Side-chain changes in an antibody Fv directed at the head-to-tail stopper

The target is the head-to-tail stopper: MSKKGIKVVDEIPPPKRPRRSGIDWDGPAQTARATGQPVLAATGVPESTVKSIRYYKRDPFMDSTGKIVATMRNSEVGEDGIRRGDVYFQWESNLNTNQKEN

The starting Fv, with heavy and light chains each numbered sequentially: VH: QVQLKESGPGLVAPSQSLSITCTVSGFSLLELNVHWVRQPPGKGLEWLGIILTGGSTVYDSALMSRLSISKDNSKSQVFLKMNSLQSTDTAMYYCASRIPKPGYFSMYWGQGTLVTVSA VL: DVLMTQTPLSLPVSLGDQASISCRSSQILVDVEGIILLEWYLQKPGQSPKLLIYKASSRESGVPDRFSGSGSGTDFTLKISGVEAEDLGVYYCFQLQQLPFTFGGGTQLEIK

Predicted complex (target, then binder):
């Protein structure tokens, strides 16, 4: 893995069976909801993982109050030909965040 | 205006359970995530847990076996329950929530309710 | 879990002094699009805590300019230029990067 003065992958748990990504995405999704701010959810995951997450339609990723929007950054194509990058979550509320503007 | 107000039992015996109600006005609980925080007398703030708009809960790691947070959206009430009370659970208990502002989210707190655990 | 360590525990000052309060996290608080999920609160005697600083360096509405937050990585600072009597109380840092969220242990700002 990349060696820098900062390790962004230390907090990512290893994949769990039987899920093939192995990453528990619920924690980062809950954090993004709780804060209303973008959250680094995982580093170095395949691009296809982001596509899958975008279609989660269950709590905490989506309900009548909003949805998690997943984006990928810092992507690179590895030796295996697979594009991998870092996944960020942001909560996009369906409710009016400006209720307090009066 | 948004307001949060805690209501609890005051005095509770050891080994019993604590139940505290946070009543929220000014916003629907479908719009707000609600945090619980406590503060033992003369000590610092201790985050206990959160209930999200959709009903998911997350708790402090050390207390999660004894904590339960739930809500009734129609009554605008959030409930904290803690089992197996000890004297070290004596604290001021607060509920708090993120409130949207132009360009950011603020944090509003209730006034707190003191719970004393004493024989 | 992320441990937040504040120093000093107690900070005596004269009115008009500059005060500086440190908060250190056990893990890097990552900068995401210019956002670091660290907050500062003031709790005055007998009151609920009140938000002062969000996103490490942004002032809550109505907070005087004499309050400023800074820092990145694991080291964060709250500075108060020209301490006033209304600033007395206990200051807490609070991380929201990772559940469970955690407070620092507090720094009591007091006269003298």
């Amino acid at each position: 893995m990349s060696k820098k003065g900062i390790k962004v992958v230390d907090e990512i748990p290893p994949p769990k069976r039987p899920r093939r990504s192995g990453i528990d995405w619920d924690g980062p999704a809950q954090t993004a909801r709780a804060t209303g701010q973008p959250v680094l959810a995982a580093t170095g995951v395949p691009e296809s993982t982001v596509k899958s997450i975008r279609y989660y339609k269950r709590d905490p990723f989506m309900d009548s109050t909003g949805k998690i929007v997943a984006t990928m950054r810092n992507s690179e194509v590895g030796e295996d030909g697979i594009r991998r990058g870092d996944v960020y979550f942001q909560w996009e509320s369906n409710l009016n965040t400006n209720q307090k503007e009066n | 205006q948004v307001q949060l107000k805690e209501s609890g039992p005051g005095l509770v015996a050891p080994s019993q359970s604590l139940s505290i109600t946070c009543t929220v006005s000014g916003f629907s609980l479908l719009e707000l995530n609600v945090h619980w925080v406590r503060q033992p007398p003369g000590k610092g703030l201790e985050w206990l847990g959160i209930i999200l708009t959709g009903g998911s809960t997350v708790y402090d790691s050390a207390l999660m076996s004894r904590l339960s947070i739930s809500k009734d959206n129609s009554k605008s009430q959030v409930f904290l329950k803690m089992n197996s009370l000890q004297s070290t659970d004596t604290a001021m208990y607060y509920c708090a929530s993120r409130i949207p502002k132009p360009g950011y989210f603020s944090m509003y707190w209730g006034q707190g309710t003191l719970v004393t655990v004493s024989a | 879990d992320v441990l937040m360590t504040q120093t000093p525990l107690s900070l005596p000052v004269s009115l008009g002094d500059q005060a500086s309060i440190s908060c250190r996290s056990s893990q890097i608080l990552v900068d995401v699009e210019g956002i670091i999920l660290l907050e500062w609160y003031l709790q005055k005697p007998g009151q609920s805590p009140k938000l002062l600083i969000y996103k490490a360096s942004s002032r809550e509405s109505g907070v005087p300019d004499r309050f400023s937050g800074s820092g990145s990585g694991t080291d964060f600072t709250l500075k108060i230029s020209g301490v006033e009597a209304e600033d007395l109380g206990v200051y807490y840092c609070f991380q929201l990067q990772q559940l469970p969220f955690t407070f620092g242990g507090g720094t009591q700002l007091e006269i003298k």

None of these binders has been made or assayed, so every structure and binding effect is a prediction.

The first candidate makes heavy P102N + light Q97R in the starting Fv, the initial template. Heavy P102 has no lasting target contact, and light Q97 grazes target T31. In the prediction, the pair seems to hurt binding badly. Light R97 only brushes target T31, V39 and L40, the Fv shifts, and light F101 replaces light L37 against target T35. Losing proline may loosen the heavy loop, but the contacts do not explain so large a loss.

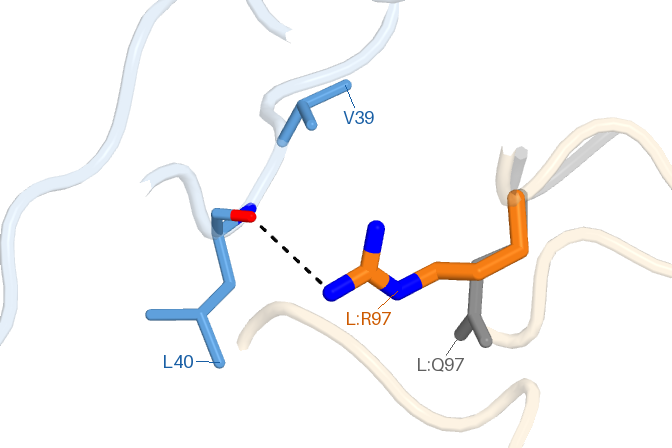
Light Q97R is shown near target V39 and L40, with the old side chain gray, the new one orange and target residues blue. Only one of the repeated predictions is pictured each time, with dashes for its possible hydrogen bonds; the text goes by what most predictions agree on, which may be fewer bonds.

Light V32P + light I35N alters CDR-L1, where the valine rests on target P38 and Y88, and the isoleucine on target Q37 and P38. Introduced into the template, the pair produces a predicted loss in binding. The proline meets target L40 instead, and the asparagine finds no steady partner. New contacts from light E33 and light K55 apparently fail to compensate for the lost nonpolar cover on target P38.

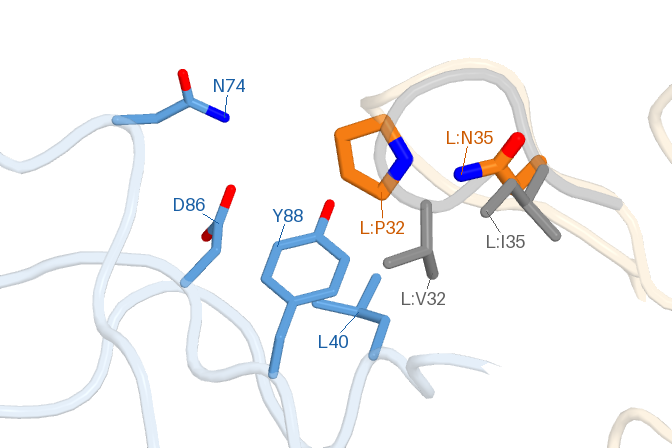
Light V32P + light I35N is shown with target L40, N74, D86 and Y88, the old binder superimposed on the new pose.

In heavy G54Y + light F101Y, the original glycine skims target R33, D59 and D63, while the phenylalanine lies against target T31 and A34. With both tyrosines installed, the Fv is predicted to prove a far inferior binder. It cannot be placed reliably on the target. Crowding at either site is plausible, as is the cost of burying a hydroxyl group.

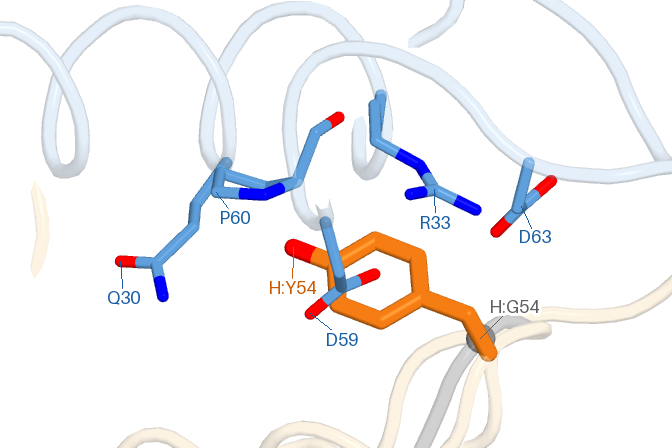
Heavy G54Y is overlaid on the template's pose beside target Q30, R33, D59, P60 and D63.

Heavy I99S + heavy S106T changes CDR-H3 residues that have no steady hold on the target. The pair is expected to improve binding, and this candidate becomes the template. Neither new residue makes lasting contact, but the pose shifts and light F101 leaves target T31. The contacts do not explain the gain, which may come from loop shape.

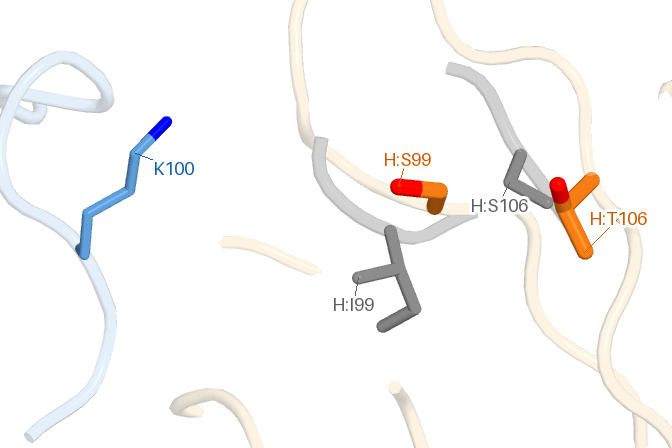
Heavy I99S + heavy S106T is shown with target K100.

Light E60A + light Q97F replaces a glutamate without steady contact and the glutamine that grazes target T31. This combination tends to worsen computed binding. The alanine stays out of contact and the ring only grazes target T31, although light L99 gains packing there. The contacts offer no clear cause.

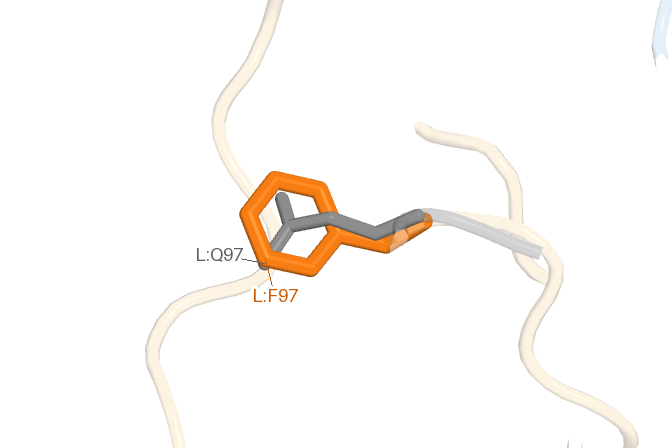
Light Q97F is shown with no target residue near enough to draw.

Heavy G54E + light I28R replaces the glycine bordering target R33, D63 and T65, and an isoleucine with no steady partner. Modelled binding seems to suffer. Heavy E54 forms a salt bridge with target R33 but sits near the like charge of target D63, and the heavy chain loses contacts with target A34, T65 and L95. Repulsion and displaced neighbours may outweigh the new ion pair.

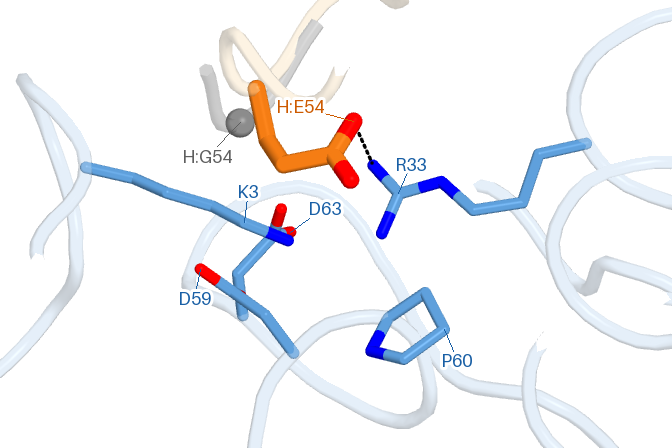
Heavy G54E is shown among target K3, R33, D59, P60 and D63.

Heavy G54L + light E33V changes the same glycine and a glutamate that forms a salt bridge with target R73. Introduced into the template, the pair produces a large predicted loss. No dependable binding arrangement emerges. Leucine may not fit where glycine does, and valine cannot pair with arginine, but these effects cannot be separated.

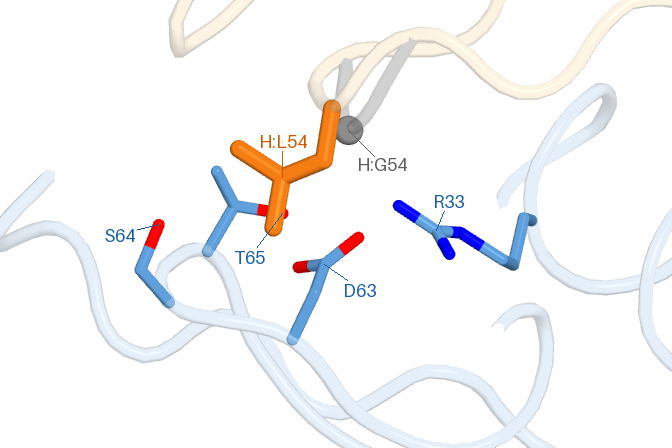
Heavy G54L is overlaid on the template's pose near target R33, D63, S64 and T65.

In heavy L52F + light D31E, the leucine lies on target helix residues Q30, R33 and A34, while the aspartate has no steady contact. With these changes installed, the Fv is predicted to prove a superior binder, and it becomes the template. The ring covers the same helix residues. Light E31 remains unengaged, but light E33 now packs against target P38 and R73. Fuller cover of the helix or a resettled light loop could be responsible.

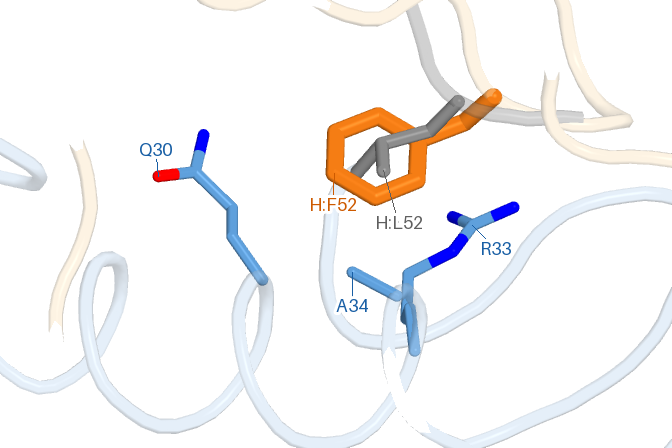
Heavy L52F is shown against target Q30, R33 and A34.

Light P100E + light F101S replaces a CDR-L3 proline without steady contact and the ring resting on target A34. The pair is expected to weaken binding greatly. The complex has no trustworthy pose, perhaps because the loop loses both a backbone restraint and a large nonpolar surface.

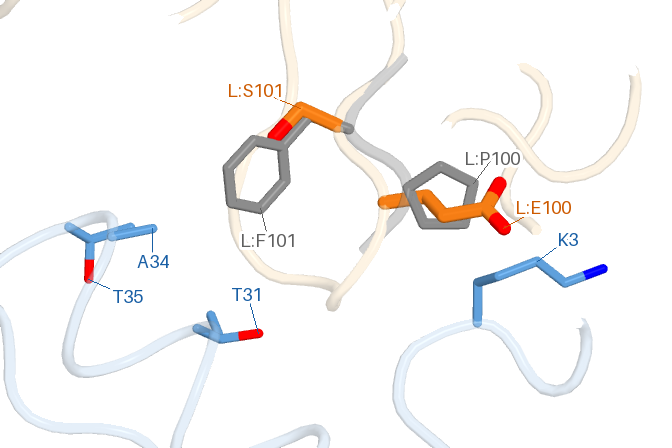
Light P100E + light F101S is overlaid on the template's pose with target K3, T31, A34 and T35.

Consider heavy F27I + heavy G54Q, which replaces an unengaged phenylalanine and the glycine beside target R33, D63 and T65. It tends to worsen predicted binding. The glutamine lies along target D63, S64 and T65, hydrogen bonding to the serine. The Fv shifts and gains other hydrogen bonds, but heavy F52 leaves target Q30 and heavy T53 loses its bond to target R33. Added contacts may not repay the strain of replacing glycine.

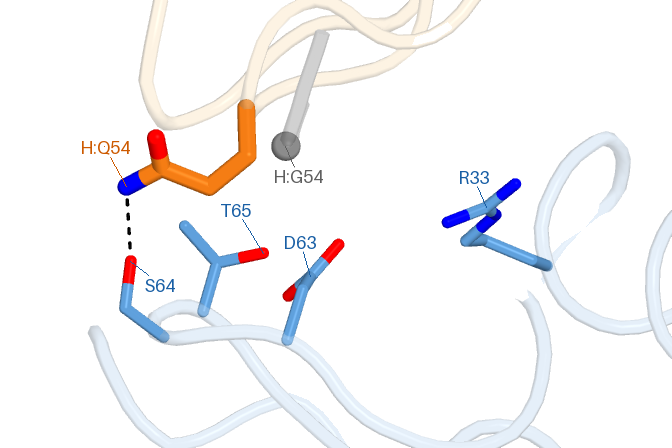
Heavy G54Q is shown with target R33, D63, S64 and T65.

In light E31Q + light I35N, the glutamate has no steady partner and the isoleucine touches target P38. The pair seems to matter little for predicted binding, and the template stays. Neither amide engages the target, and light E33 loses its packing and its salt bridge to target R73. That bridge and light I35 thus appear dispensable here, which casts suspicion on light V32P in the earlier pairing.

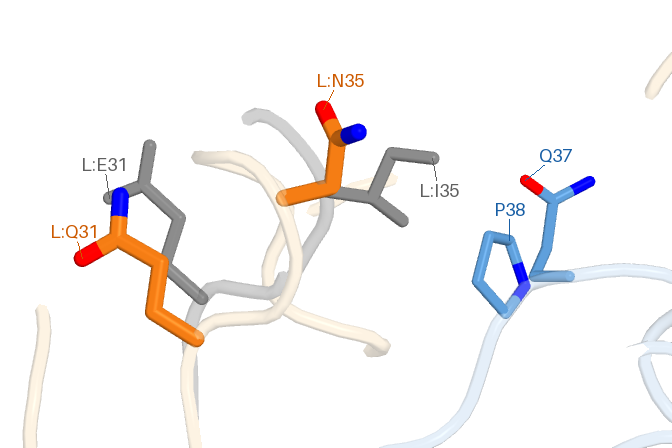
Light E31Q + light I35N is shown near target Q37 and P38.

Heavy S28E + light V30L replaces a serine without steady contact and a valine that just reaches target L40. Introduced into the template, the pair produces a predicted gain and is carried forward. The longer leucine packs against target L40, while the glutamate finds no partner. The Fv shifts, bringing heavy L30 onto target L95 and bonding heavy N33 to the backbone of target A34. Heavy S56 replaces heavy T53 in bonding to target R33. The benefit may lie in this broader reseating.

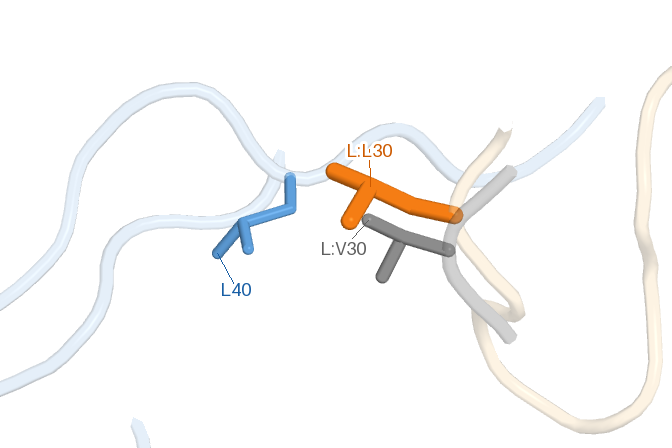
Light V30L is shown beside target L40.

Heavy I50L + light F101Y alters residues that both press on target A34. With the pair installed, the Fv is predicted to prove a far inferior binder. Its position on the target is uncertain. The fit around this small alanine may be too close for different branching or an added hydroxyl.

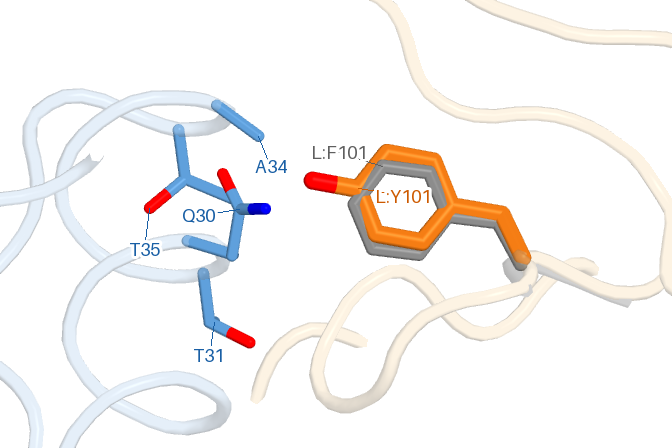
Light F101Y is overlaid on the template's pose with target Q30, T31, A34 and T35.

Heavy F27L + light L30V shrinks side chains that now rest on target Q99 and L40, respectively. The pair is expected to leave binding about as it is, and is not adopted. The first contact disappears and the second becomes marginal. Packing on target L40 therefore seems insufficient to explain the earlier gain.

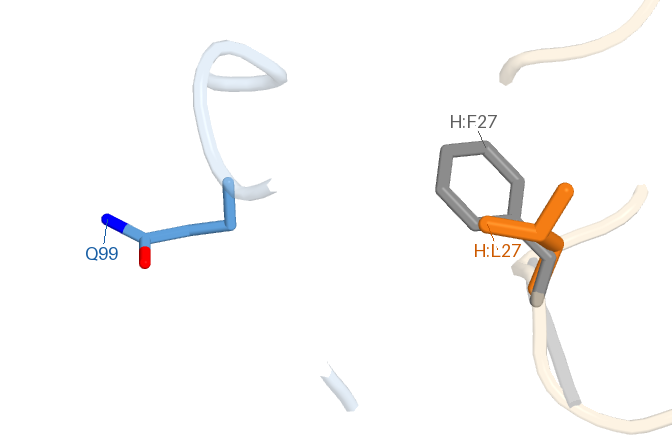
Heavy F27L is shown near target Q99.

Consider light I35M + light L96R, where the isoleucine covers target Q37 and P38 and the leucine meets target T35. The pair tends to worsen computed binding sharply, and no reliable pose results. Since light position 35 has tolerated asparagine, the likelier cause is a long, charged arginine in a site suited to leucine.

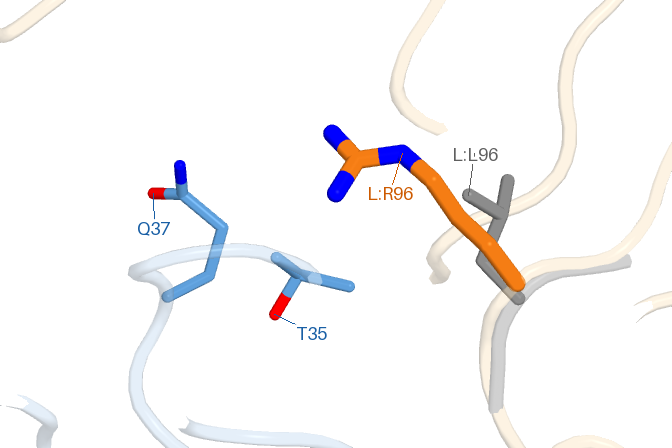
Light L96R is overlaid on the template's pose beside target T35 and Q37.

In heavy F52L + light Q97H, the ring lies on target R33 and A34, and the glutamine's backbone hydrogen bonds to target T31. The pair seems to make little difference to predicted binding, so the template stands. Leucine keeps the ring's partners, histidine only brushes target T31, heavy S56 loses its bond to target R33, and light F101 gains target T35. Either hydrophobic residue apparently serves at heavy position 52.

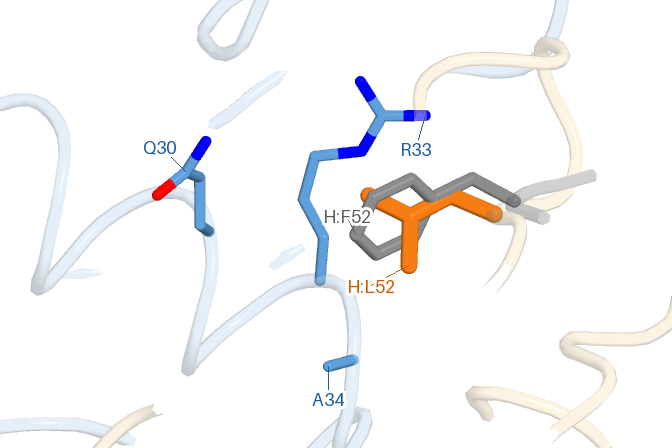
Heavy F52L is shown with target Q30, R33 and A34.

The best design carries heavy S28E + L52F + I99S + S106T and light V30L + D31E. It has a confidently modelled interface and is predicted to bind far better than the start.

Its sequence is: VH: QVQLKESGPGLVAPSQSLSITCTVSGFELLELNVHWVRQPPGKGLEWLGIIFTGGSTVYDSALMSRLSISKDNSKSQVFLKMNSLQSTDTAMYYCASRSPKPGYFTMYWGQGTLVTVSA VL: DVLMTQTPLSLPVSLGDQASISCRSSQILLEVEGIILLEWYLQKPGQSPKLLIYKASSRESGVPDRFSGSGSGTDFTLKISGVEAEDLGVYYCFQLQQLPFTFGGGTQLEIK

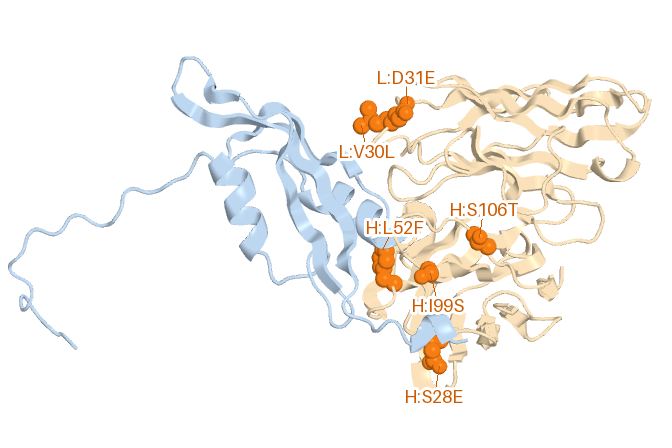
The final complex shows the target in pale blue and the binder in pale orange, with changed side chains as orange spheres.

The predictions favor nonpolar cover for target Q30 to T35: isoleucine at heavy 50, phenylalanine or leucine at heavy 52, leucines at light 96 and 99, and phenylalanine at light 101. Light V32 extends this cover to target P38 and Y88. Small polar residues suit the neighbouring sites, with heavy N33 bonding to the target helix backbone, heavy T53 to target T65, and heavy S56 to target R33 and D59. The CDR-H3 backbone holds target Q37.

Because every change comes paired, individual preferences remain inferences. The predictions favor keeping glycine at heavy 54 and avoiding tyrosine or serine at light 101, arginine at light 96 and proline at light 32. Computed gains accompany modest hydrophobic enlargements and changes to loop residues outside direct contact, whereas an extra salt bridge or hydrogen bond does not ensure one.